The target was a bacterial ribbon-helix-helix domain protein, the antitoxin component of a toxin-antitoxin system.

Target sequence: MMTFKDRYLAGEVEFEAIDDYVEEWNGSDDPRTLAQFLGLNEEEEDVWIEESDEALQALLDSKK

Starting antibody Fv, with heavy (HC) and light (LC) chains each numbered sequentially: VH: EVQLVESGGGLVQPGGSLRLSCAASGFTIGNYYIHWVRQAPGKGLEWVAYIRRSRGSTSYADSVKGRFTISADTSKNTAYLQMNSLRAEDTAVYYCARMSLSLGESLDYWGQGTLVTVSS VL: DIQMTQSPSSLSASVGDRVTITCRASQSIGKSLAWYQQKPGKAPKLLIYSASSLQSGVPSRFSGSRSGTDFTLTISSLQPEDFATYYCQQVYSLSYGVTFGQGTKVEIK

All structures and binding outcomes described here were predicted by computation, and none was measured.

The first trial changed LC Lys31 to Gln in CDR-L1, and predicted binding was unchanged. The lysine had packed against target Trp25 and hydrogen bonded to the backbone of Trp25, Asn26 and Ser28, where a helix gives way to a loop. Glutamine kept the packing and bonded instead to the backbone of target Asp30, suggesting that a neutral hydrogen bond donor could also serve. The starting design remained the current lead.

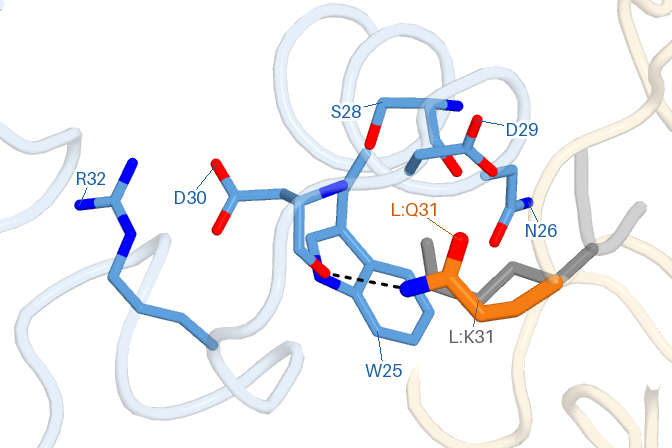
LC Lys31 to Gln near target Trp25, Asn26 and Ser28 to Asp30, with the old side chain gray, the new one orange and target residues blue. Each close-up shows one of several predicted models, with close polar atoms joined by dashes; the description keeps to bonds found in a majority of the models.

LC Val98 to Ala, in CDR-L3, was predicted to be deleterious. The valine made no consistent contact with the target, yet the mutant could not be placed reliably. The contacts did not explain this, although valine may have supported the loop's shape.

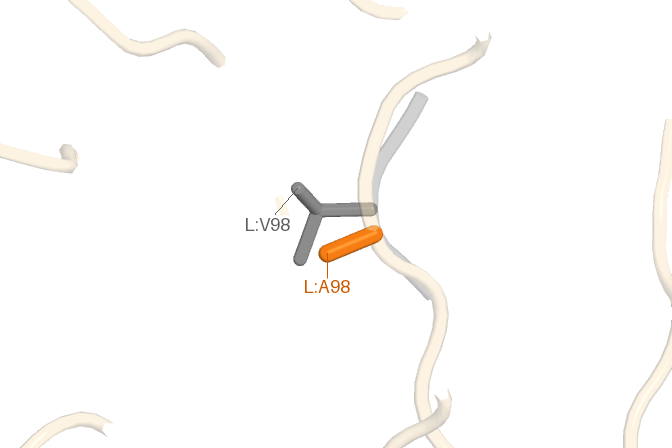
LC Val98 to Ala, with no target residue close enough to be drawn.

Changing LC Lys31 to Met greatly reduced predicted binding. No dependable model of the complex emerged. Methionine resembles lysine in length and flexibility but, unlike lysine or glutamine, cannot donate a side-chain hydrogen bond to the target's backbone carbonyls, which may account for the loss.

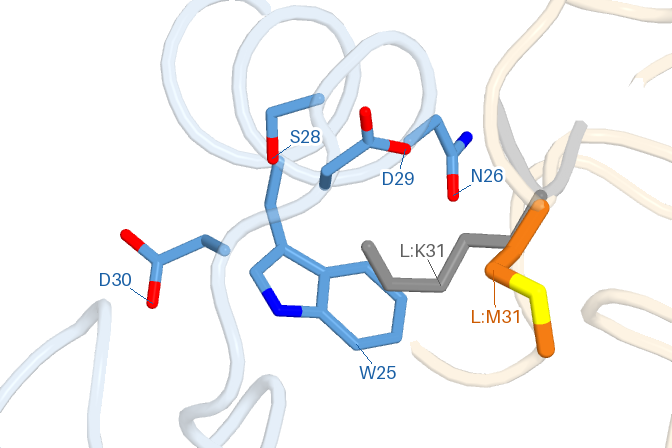
LC Lys31 to Met, laid onto the earlier design's pose, near target Trp25, Asn26 and Ser28 to Asp30.

In CDR-H2, HC Ser54 to Arg was predicted to be neutral. Serine had only grazed target Glu16, and the longer arginine packed against it without forming a salt bridge. This peripheral contact apparently added little, and the mutation was not kept.

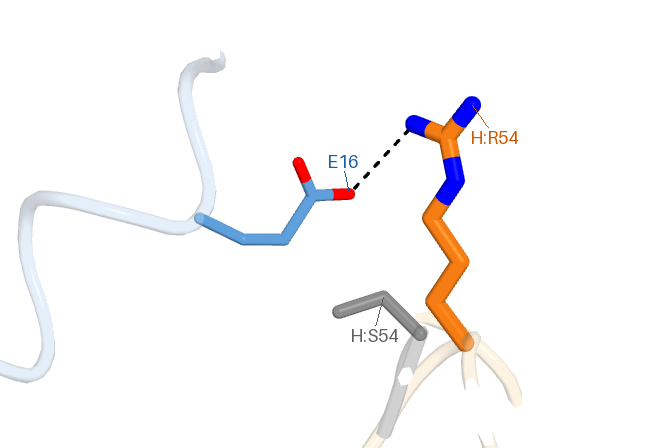
HC Ser54 to Arg beside target Glu16.

HC Gly104 to Tyr, in CDR-H3, also left predicted binding unchanged. The glycine's backbone hydrogen bond to target Asn26 gave way to packing of the new ring against target Trp25 and Leu34. Elsewhere, HC Arg52 gained a salt bridge with target Asp20, while LC Lys31 lost its bond to the Trp25 backbone. Gains and losses seemed to cancel, and glycine stayed.

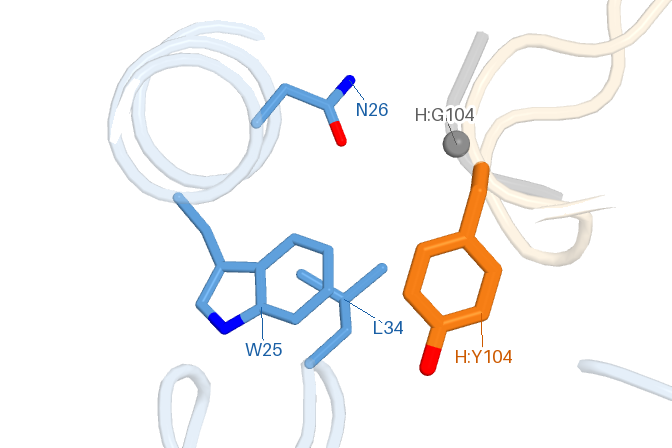
HC Gly104 to Tyr near target Trp25, Asn26 and Leu34.

With HC Gly104 changed to Lys, predicted binding was reduced. The binding arrangement became uncertain. Lysine may have disturbed the backbone bond to target Asn26 while bringing a charge toward the nonpolar surface that tyrosine had covered.

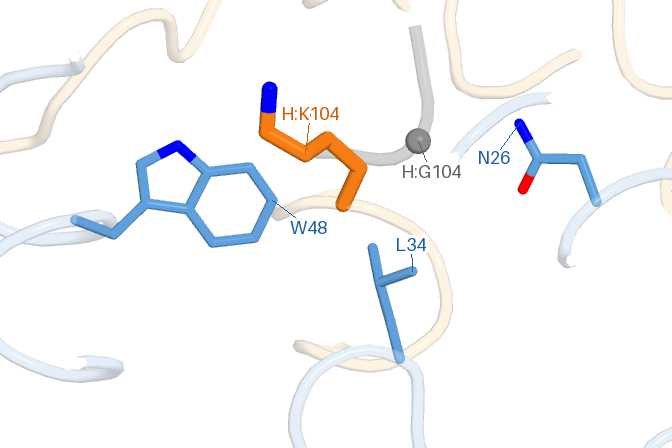
HC Gly104 to Lys near target Asn26, Leu34 and Trp48.

The next trial, HC Ser102 to Lys in CDR-H3, was predicted to be deleterious. Serine had rested against Trp48 and Ile49, two hydrophobic residues on a target helix, and the lysine mutant had no well-defined fit. A long, charged side chain probably suited this patch poorly, even on an acidic target.

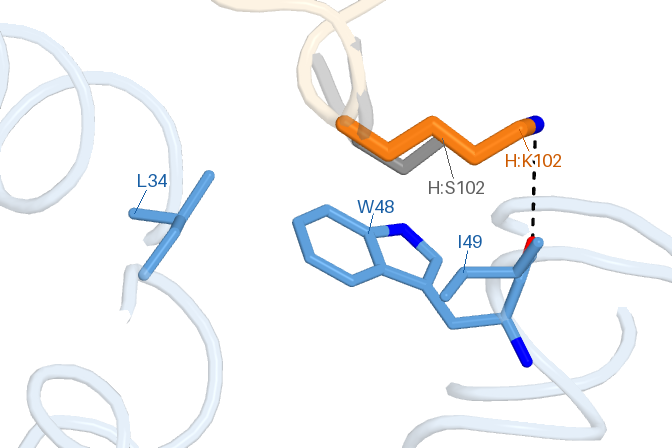
HC Ser102 to Lys near target Leu34, Trp48 and Ile49.

At the neighboring position, HC Leu101 to Asn reduced predicted binding. Leucine had packed against target Asp19, whereas the mutant could not be modelled with confidence. Although asparagine can hydrogen bond to aspartate, the result suggested that leucine's shape and nonpolar bulk mattered more.

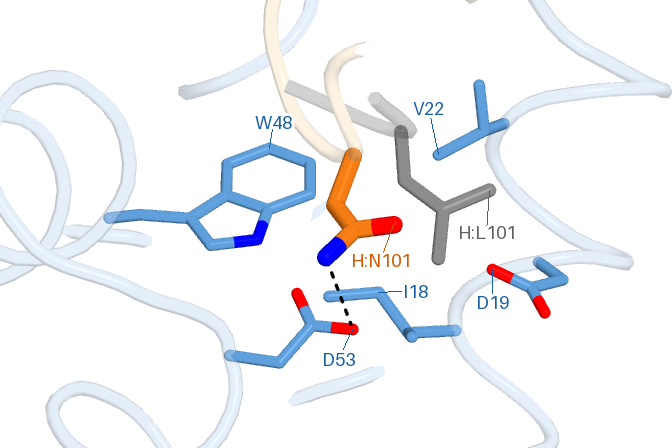
HC Leu101 to Asn near target Ile18, Asp19, Val22, Trp48 and Asp53.

A large reduction in predicted binding followed the mutation of LC Gly30 to Tyr in CDR-L1. Glycine had lain in light contact with target Asn26, Gly27 and Ser28, and the mutant's position on the target was unresolved. The ring may have crowded this close approach, or the loop may have needed glycine's backbone freedom.

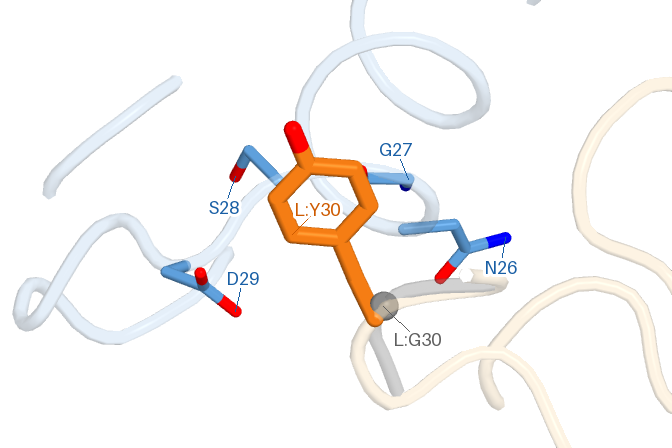
LC Gly30 to Tyr, laid onto the earlier design's pose, near target Asn26 to Asp29.

HC Ser102 to Asp was predicted to be strongly deleterious. The complex again lacked a reliable model. Aspartate is only a little larger than serine, so the likely cost was stripping water from a carboxylate beside target Trp48 and Ile49, on a protein already rich in negative charge.

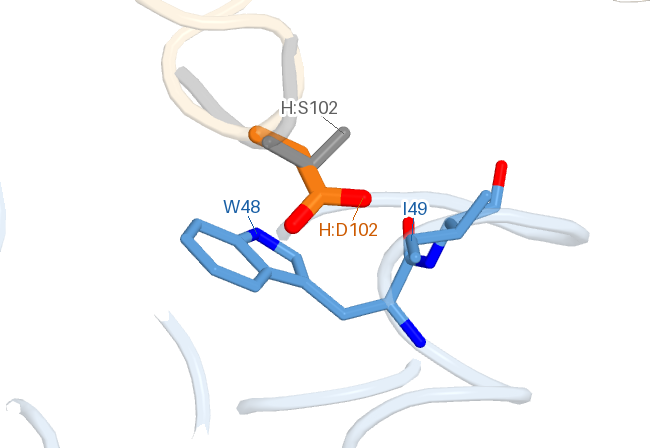
HC Ser102 to Asp, laid onto the earlier design's pose, beside target Trp48 and Ile49.

When HC Ser102 was changed to Ala, predicted binding improved. Alanine packed against target Trp48 and Ile49 just as serine had, and removing the hydroxyl plausibly made a better match to that hydrophobic surface. HC Glu105 also gained a hydrogen bond to target Asn26, but this bond had appeared in neutral mutants too. The Ala102 design became the current lead.

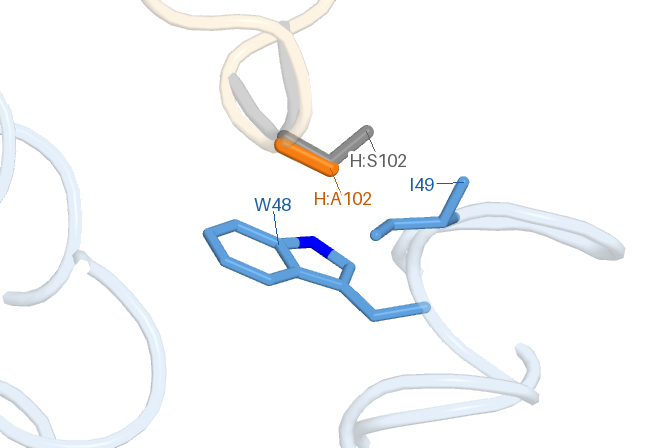
HC Ser102 to Ala beside target Trp48 and Ile49.

On this background, HC Gly104 to Leu sharply reduced predicted binding. No convincing complex was obtained in which to assess the backbone bond to target Asn26. Since tyrosine had been tolerated earlier, size alone was an unlikely cause; a flat ring may have fitted beside target Trp25 where a branched chain could not.

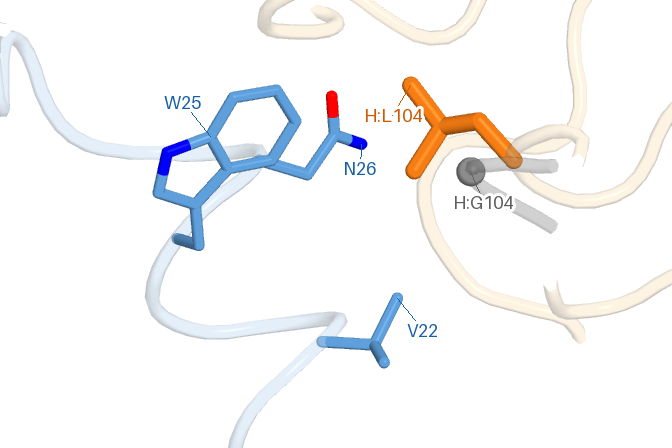
HC Gly104 to Leu near target Val22, Trp25 and Asn26.

HC Ala102 to Glu was predicted to be highly deleterious. Alanine's packing on target Trp48 and Ile49 gave way to an ill-defined complex. Together with the lysine and aspartate results, this implied that the patch disfavored charge of either sign, and acids especially.

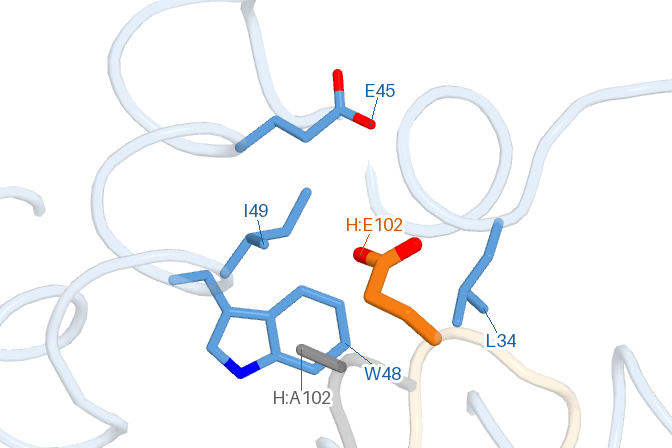
HC Ala102 to Glu near target Leu34, Glu45, Trp48 and Ile49.

In CDR-L3, LC Ser93 to Lys was predicted to be strongly beneficial. Both side chains merely brushed target Glu23. Elsewhere, LC Lys31 gained a hydrogen bond to target Ser28, while HC Tyr33 lost packing on target Asp19 and LC Leu94 lost packing on Glu23. These shifts did not explain so large a gain, though longer-range attraction to the acidic helix may have contributed. The design with HC Ala102 and LC Lys93 became the current lead.

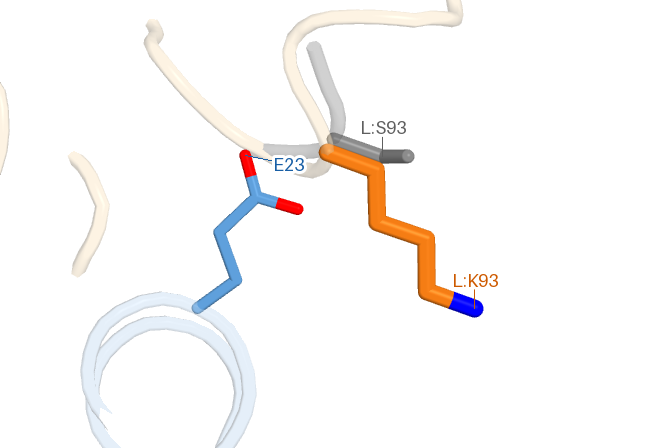
LC Ser93 to Lys near target Glu23.

Predicted binding was greatly reduced by LC Lys31 to Tyr. In the current lead, lysine bonded to the backbone of target Trp25, Ser28 and Asp30, and to the Ser28 side chain. Tyrosine packed against Trp25 and Asp29 but kept only the backbone-to-backbone bond with Asn26. New HC contacts with target Glu16 and Asp19 did not compensate. Read alongside glutamine and methionine, this pointed to a need for a flexible hydrogen bond donor.

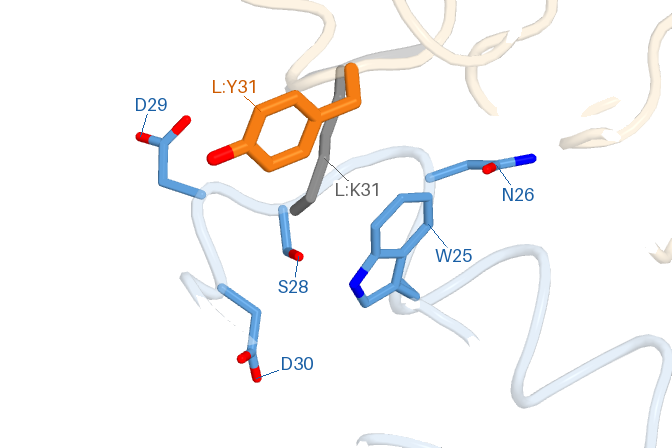
LC Lys31 to Tyr near target Trp25, Asn26 and Ser28 to Asp30.

HC Leu101 to Val was predicted to be markedly deleterious. Leucine packed against target Asp19 and Trp48 in the current lead, and valine kept both contacts and added Val22. However, HC Ala102 lost its packing on target Ile49, and LC Lys31 lost a bond to Ser28. The shorter, β-branched residue may have shifted CDR-H3, so hydrophobicity alone seemed insufficient here.

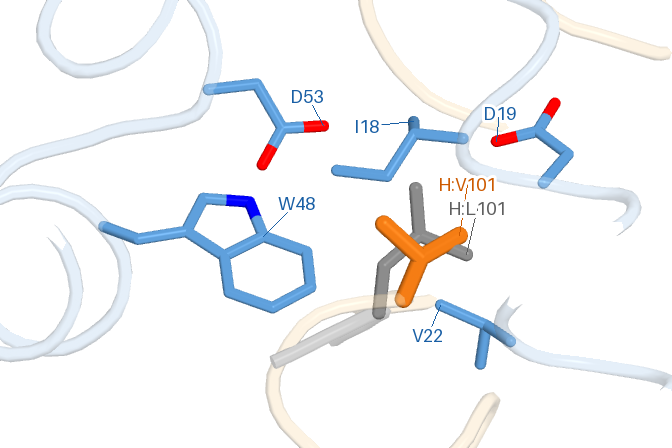
HC Leu101 to Val near target Ile18, Asp19, Val22, Trp48 and Asp53.

Changing HC Glu105 to Tyr, in CDR-H3, reduced predicted binding. Glutamate had packed against target Val22 and Glu23 despite sharing the latter's charge. Tyrosine kept the packing, removed the repulsion and bonded to the backbone of target Asp19. Yet the bonds from HC Gly104 to target Asn26 and from LC Lys31 to the Trp25 backbone disappeared, and these losses probably outweighed the local gain.

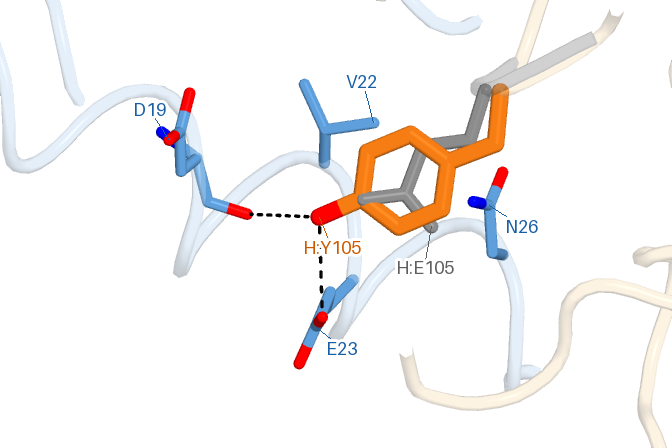
HC Glu105 to Tyr near target Asp19, Val22, Glu23 and Asn26.

In CDR-H1, HC Thr28 to Arg was predicted to be deleterious. Threonine made only marginal contact with target Glu54 in the current lead, and arginine formed a salt bridge with it. HC Arg53 also gained packing on target Glu16, but LC Lys31 lost a bond to Ser28. The cause was unclear, although an exposed salt bridge often yields little because it competes with water.

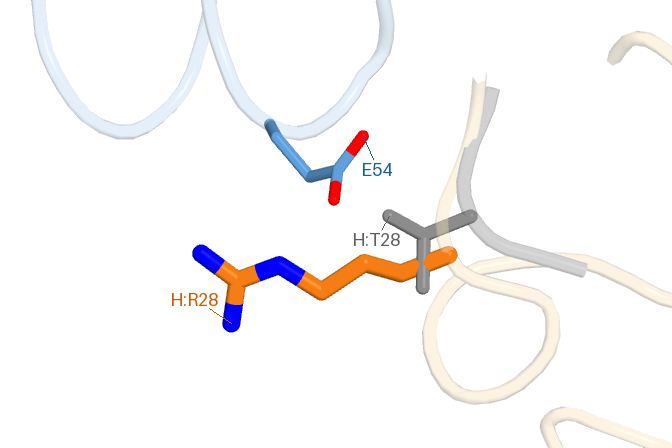
HC Thr28 to Arg beside target Glu54.

The best design overall carried two mutations, HC Ser102 to Ala and LC Ser93 to Lys. Its predicted binding was greatly improved over the start, although its modelled interface was only moderately confident.

Final design: VH: EVQLVESGGGLVQPGGSLRLSCAASGFTIGNYYIHWVRQAPGKGLEWVAYIRRSRGSTSYADSVKGRFTISADTSKNTAYLQMNSLRAEDTAVYYCARMSLALGESLDYWGQGTLVTVSS VL: DIQMTQSPSSLSASVGDRVTITCRASQSIGKSLAWYQQKPGKAPKLLIYSASSLQSGVPSRFSGSRSGTDFTLTISSLQPEDFATYYCQQVYKLSYGVTFGQGTKVEIK

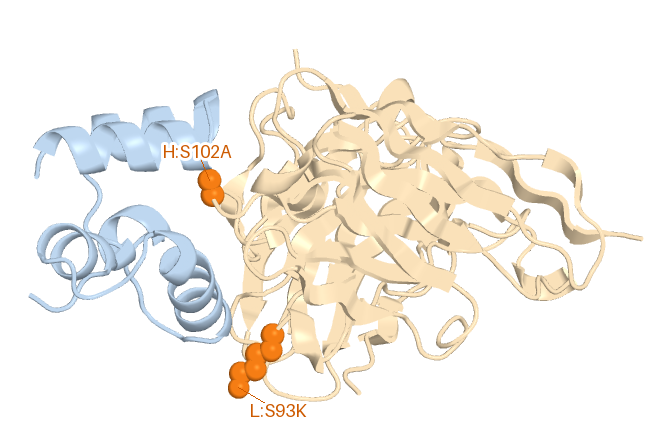
The whole final complex, with the target pale blue, the binder pale orange and the side chains that differ from the start as orange spheres.

The predictions favored an interface built on two regions of the target. At Trp48 and Ile49, they favored a small nonpolar residue at HC position 102, with Leu101 beside it covering target Asp19 and Trp48. From target Trp25 to Asp30, they favored a flexible hydrogen bond donor at LC position 31, either lysine or glutamine, next to LC Gly30. HC Gly104 bonded to target Asn26, and tyrosine was its only tolerated replacement among those tried.

Around these regions, the final model paired HC Arg52 and Arg53 with target Asp19, HC Arg53 with target Asp53, and LC Arg66 with target Asp29. Lysine was favored at LC position 93, near target Glu23, but the added arginines at HC positions 28 and 54 brought no predicted benefit. The predictions argued against charge at HC position 102, shortening HC Leu101 or LC Val98, a bulky ring at LC position 30, and new contacts gained at the expense of the hydrogen bonds around target Trp25 to Ser28.